Student: A methionine on a helix of our target, a pentapeptide repeat-containing protein from Cyanobacteriota, faces an 85-residue minibinder.

The target sequence is: MNTKELLSRYMAGQRDFSNLNLMAVNLRNMNLPGINLSGANLTKANLTRTNLTRANLKGAILSGANLTETSFTRANLTNANLSGTNLEMANLSQASLSGATLPDGIDPGQRSKLVQSH

The starting binder is: PSFEELVEELLEELKKLPHKYAIALFELFNKPDKETEKLVEEFKKNPEYDKEEVAKLHIKIFKYNYGEDKEMFKFIVELVKELNQ

Predicted structure:
Amino acid sequence: MNTKELLSRYMAGQRDFSNLNLMAVNLRNMNLPGINLSGANLTKANLTRTNLTRANLKGAILSGANLTETSFTRANLTNANLSGTNLEMANLSQASLSGATLPDGIDPGQRSKLVQSH
Amino acid sequence: PSFEELVEELLEELKKLPHKYAIALFELFNKPDKETEKLVEEFKKNPEYDKEEVAKLHIKIFKYNYGEDKEMFKFIVELVKELNQ
């Protein structure tokens, strides 16, 4: 599924995009709060400035995604694969990260900027 | 096409949007200021709002989010055309 098809369905009211192949999808600057992306393949997606507040990303594959200024506020990232991302550039306030695969060099306690966003 | 030509094409397609899709499109993108947010809320309450004025408001929001990025505006044109089908 490409970006245009995803947004068209989202604007038509669809919120469940679980388990879909969304590799390299470009969602920069878009508001998608509460979207269900559980188990989705988001490898190398552009999520720059994307609002994913309260999104369900359980088990999602985010390997190599660009997370610059992404909001994961209250998002479920349980068991998500975040390897190769710039996760430190995202807002993780109140996000669930249990079992997630973190990028190299990210302390499980997260960087001070991310900790201070609570 | 030039960026100006893309904006003119987008304006014409936006003027055709059904009210529900015009609302959904406003919700999909960040707004530049509270004045713009108020205008969007007024549009949601009144489906007989001037379609050209609403289309210009969408373009203002797109320029705020993407500047003059021709590839992004080409994408938005194609997205809006799909919604109009």

How does the binder meet that methionine?

Tutor: Target Met11 lies against binder Ala24, Leu25 and Leu28 from helix 2, and Leu79 and Leu83 from helix 5. Nearby, the target loop from Arg28 to Asn31 offers hydrogen bonds and a salt bridge. All structures and effects here come from computation, not from experiment.

Student: Taking the start as the reference, what do L79D and L83Y do?

Tutor: They are predicted to be severely damaging. Both leucines touch target Met11 in the reference, with Leu79 also reaching Lys4, Leu7 and Ser8, but the candidate has no reliable pose. Burying a charged aspartate is plausibly costly, though the tyrosine may contribute.

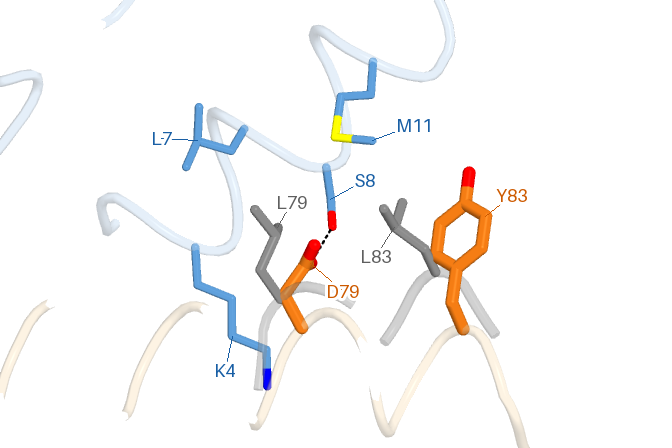
L79D and L83Y beside target Lys4, Leu7, Ser8 and Met11, with old side chains gray, new ones orange and target residues blue. The close-ups each come from a single predicted structure, whose polar contacts are dashed; the discussion ignores those that don't recur across predictions.

Student: What about F29W, in the loop after helix 2?

Tutor: It is predicted to be tolerated, and the reference stays. Tryptophan keeps phenylalanine's contact with target Met30, adds Asn29 and makes a backbone hydrogen bond to Asn31. These extra contacts bring no clear gain.

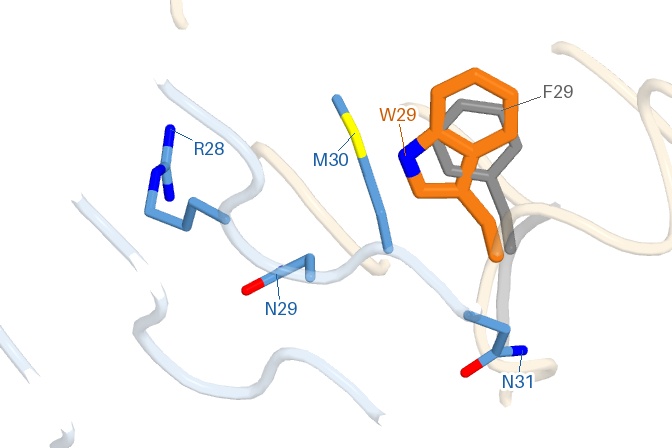
F29W beside target Arg28, Asn29, Met30 and Asn31.

Student: And L79Y with E82Q, in helix 5?

Tutor: The calculation strongly disfavors them. Binder Leu79 originally nestles against the target helix, while Glu82 only grazes target Lys4 and Ser8. Afterwards the binder cannot be placed with confidence. Tyrosine may be too bulky here, but its effect is not isolated.

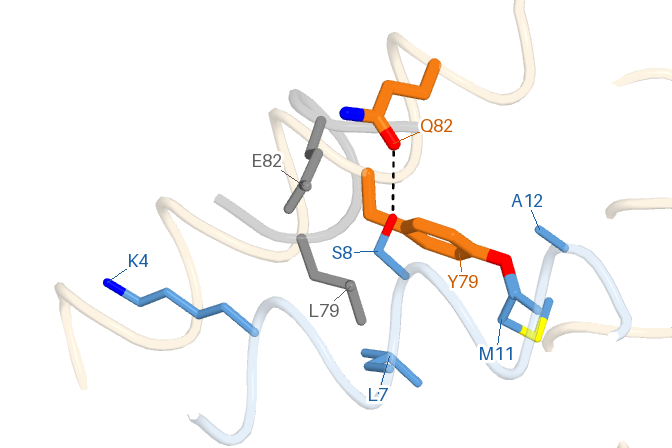
L79Y and E82Q near target Lys4, Leu7, Ser8 and Met11.

Student: How does Y66Q in helix 4 fare?

Tutor: The modelled interface deteriorates sharply. Tyrosine lies against target Arg28 and Asn29 and hydrogen-bonds to the Arg28 backbone. Glutamine touches and hydrogen-bonds only to Asn29, and binder Leu79 loses target Met11. This suggests that the ring's broad surface helps seat the binder.

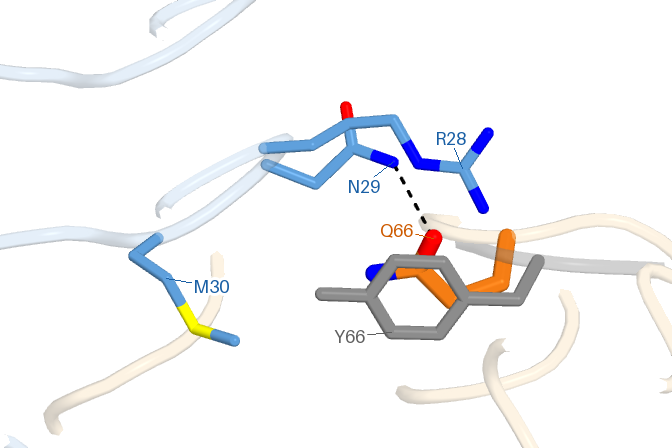
Y66Q beside target Arg28, Asn29 and Met30.

Student: Suppose F29G is combined with Y66F?

Tutor: That candidate is heavily disfavored, with no dependable pose. Glycine removes the side chain that meets target Met30, and phenylalanine lacks the hydroxyl for bonding to target Arg28. Lost packing and a looser loop could be responsible, but this pair cannot apportion blame.

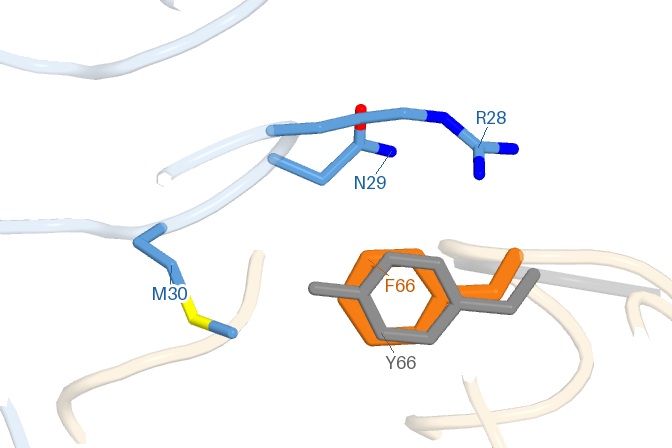
Y66F with target Arg28, Asn29 and Met30.

Student: What happens with F75T and L79Q?

Tutor: The predicted damage is large. In helix 5, binder Phe75 covers target Thr3, Lys4 and Leu7, next to the patch under Leu79. No convincing arrangement emerges with the replacements, perhaps because polar side chains are poor partners for target Leu7 and Met11.

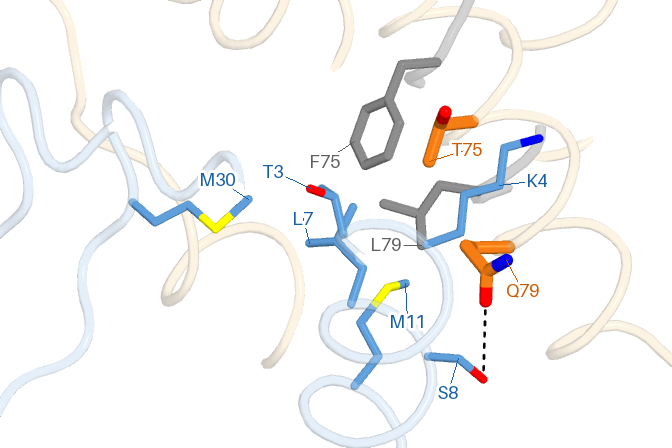
F75T and L79Q near target Thr3, Lys4, Leu7, Ser8 and Met11.

Student: And Y21Q with E27R, in helix 2?

Tutor: They are strongly disfavored. Binder Tyr21 only brushes target Met11 and Ala12, and Glu27 bonds to target Asn31 through its backbone, which arginine also has. The candidate's placement is uncertain, and the old contacts do not explain why.

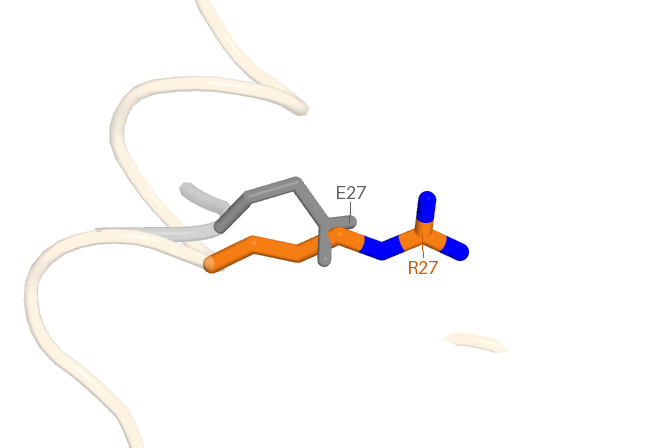
E27R, with no target residue close enough to be drawn.

Student: What does N65Y do in helix 4?

Tutor: It is predicted to be advantageous, and this candidate becomes the reference. Tyrosine stays against target Asn29, though without the earlier backbone hydrogen bond. Elsewhere, binder Tyr21 gains packing with target Met11, and Leu83 with target Ser8, so the benefit may come from a shift in overall fit.

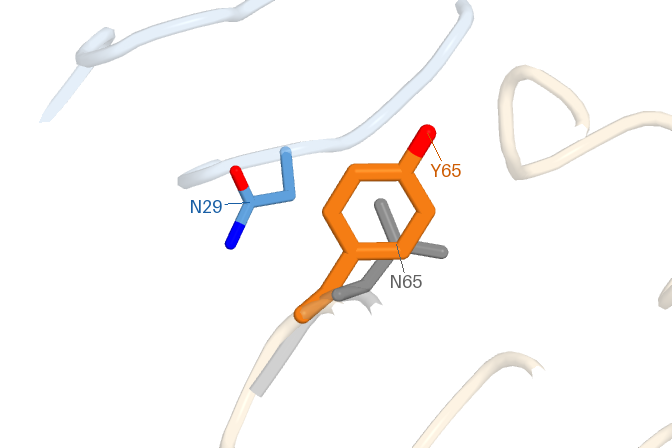
N65Y beside target Asn29.

Student: How about adding A24Y and L25V?

Tutor: The modelled interface deteriorates greatly. Both original helix 2 residues touch target Met11, and the substituted binder has no trustworthy pose. Enlarging one side chain while shortening its neighbor may spoil the fit, but neither can be blamed alone.

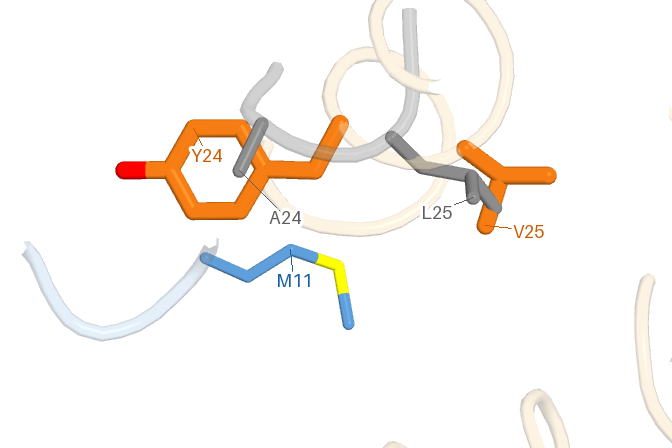
A24Y and L25V beside target Met11.

Student: And N30P in the binder's loop, with F75M?

Tutor: The calculation favors the pair, and both enter the reference. Methionine keeps target Lys4 and Leu7 but gives up Thr3. Proline, like the asparagine, barely reaches the target loop. Binder Glu82 gains a hydrogen bond to target Ser8, while Tyr21, Phe29 and Leu83 lose packing with target Ala12, Met30 and Ser8, respectively. A stiffer loop or a more adaptable side chain could each help.

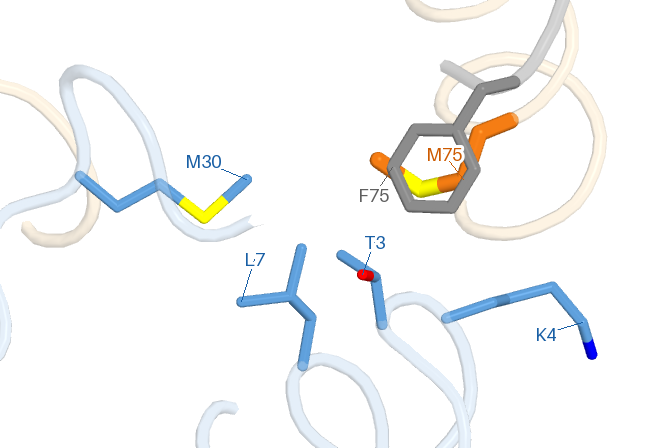
F75M near target Thr3, Lys4, Leu7 and Met30.

Student: From there, what do M75D and E78Q give?

Tutor: They are predicted to be highly damaging. Aspartate loses target Leu7 and scarcely meets Lys4. Binder Gln78 settles against that lysine, which the glutamate only grazes, but Leu79 loses it. I infer that position 75 prefers a nonpolar side chain, although the substitutions come together.

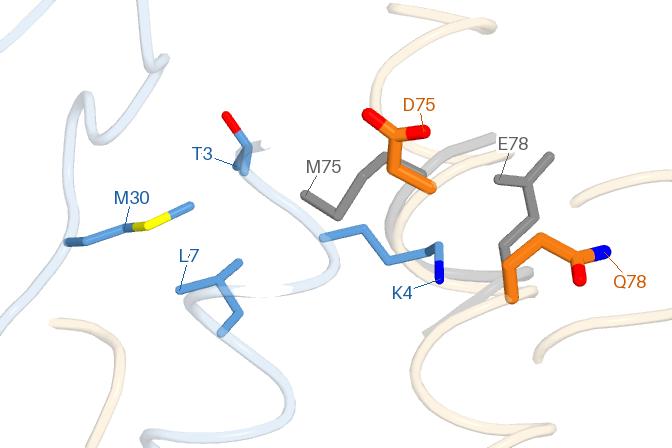
M75D and E78Q near target Thr3, Lys4, Leu7 and Met30.

Student: What about Y65N together with L83K?

Tutor: The modelled interface improves, making this the reference. Leu83 touches only target Met11, whereas lysine lies along Met11 and Ser8 and hydrogen-bonds to the serine's side chain and backbone. The restored Asn65 hydrogen-bonds to target Asn29, while binder Phe29 regains target Met30 and Pro30 meets Asn29. Lysine's hydrocarbon stem and polar tip seem suited to this mixed surface, but it cannot take sole credit.

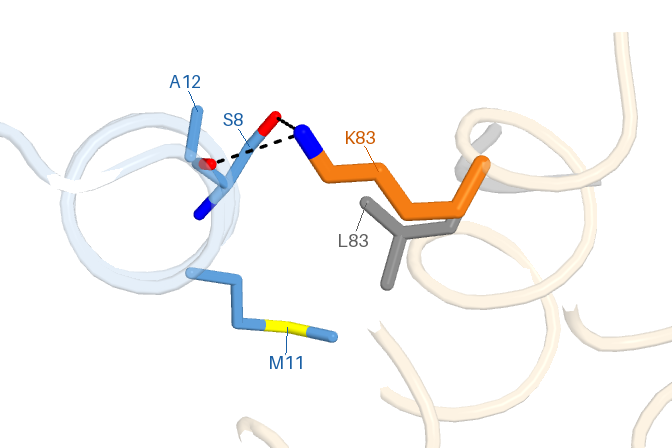
L83K beside target Ser8, Met11 and Ala12.

Student: How do Y21K and A24P compare?

Tutor: The calculation is indifferent, so neither is kept. Lysine largely gives up tyrosine's contact with target Met11, while proline preserves alanine's. Binder Tyr66 adds a hydrogen bond to the backbone of target Asn29, possibly offsetting the loss.

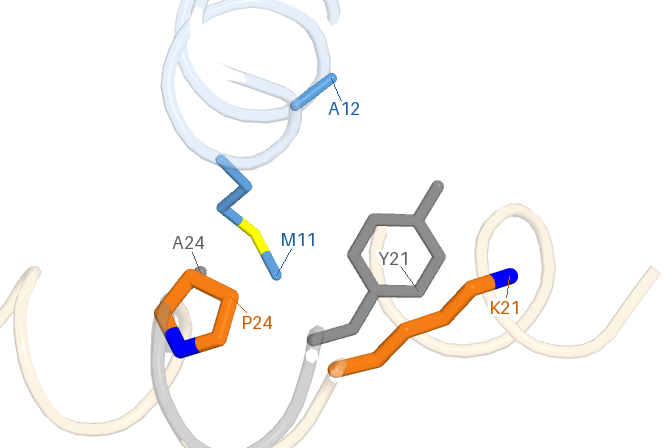
Y21K and A24P beside target Met11 and Ala12.

Student: And A24Y paired with Y66F?

Tutor: These are predicted to be tolerated, leaving the reference in place. Tyr24 still meets target Met11. Phe66 loses the hydrogen bond but stays against target Arg28 and Asn29, and binder Met72 picks up target Met30. Position 24 can therefore accept bulk, at least in this background with Leu25 intact.

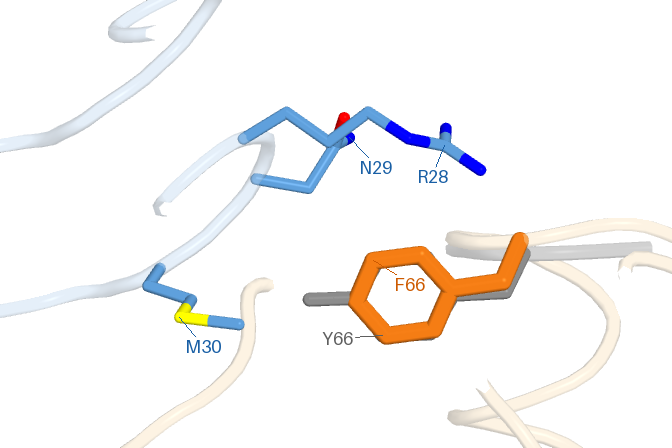
Y66F near target Arg28, Asn29 and Met30.

Student: What if Y66F comes with E48D instead?

Tutor: The modelled interface is about as good, and the reference holds. Binder loop position 48 has no lasting target contact with either residue. Phe66 again keeps its packing without the hydrogen bond, and Met72 again reaches target Met30. Set beside Y66Q, this suggests the ring matters more than the hydroxyl.

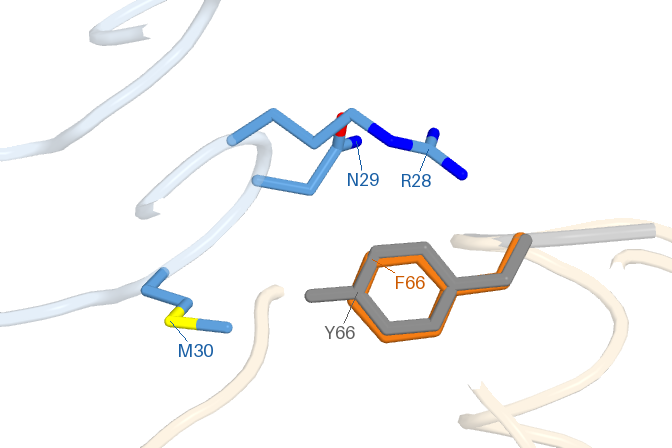
Y66F alongside target Arg28, Asn29 and Met30.

Student: What does L79V do alone?

Tutor: It is predicted to be neutral and is not carried forward. Valine retains leucine's contacts with target Lys4, Leu7, Ser8 and Met11, while the salt bridge to Lys4 passes from binder Glu82 to Glu78. A smaller aliphatic side chain apparently suffices.

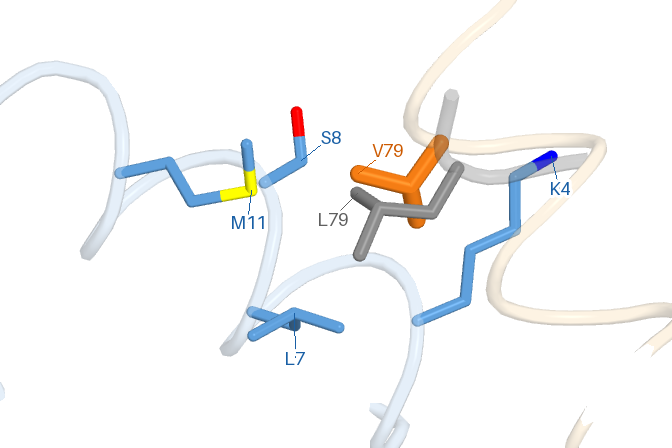
L79V beside target Lys4, Leu7, Ser8 and Met11.

Student: Which candidate is best overall?

Tutor: The one carrying N30P, F75M and L83K, with position 65 back to asparagine. It is strongly favored over the start, and its interface is confidently predicted.

Its sequence is: PSFEELVEELLEELKKLPHKYAIALFELFPKPDKETEKLVEEFKKNPEYDKEEVAKLHIKIFKYNYGEDKEMFKMIVELVKEKNQ

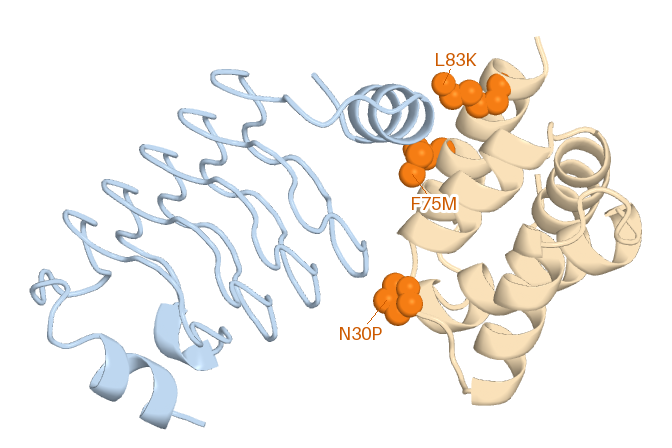
The final complex, with the target pale blue, the binder pale orange and side chains differing from the start as orange spheres.

Student: So what does this target want from a binder?

Tutor: The predictions favor nonpolar cover for target Leu7 and Met11, supplied by binder positions 21, 24, 25 and 28, methionine or phenylalanine at 75, and leucine or valine at 79. At the edge, they favor a design whose Glu82 pairs with target Lys4 and whose Lys83 bonds to target Ser8.

Along the target loop, the favored arrangement has an aromatic ring at binder position 66, Asp69 paired with target Arg28, Phe29 against target Met30, and backbone hydrogen bonds from positions 27 and 28 to target Asn31. The calculation argues against glutamine at 66 and, with the caution that these come from paired substitutions, against glycine at 29, small polar residues at 75, and polar or bulky ones at 79.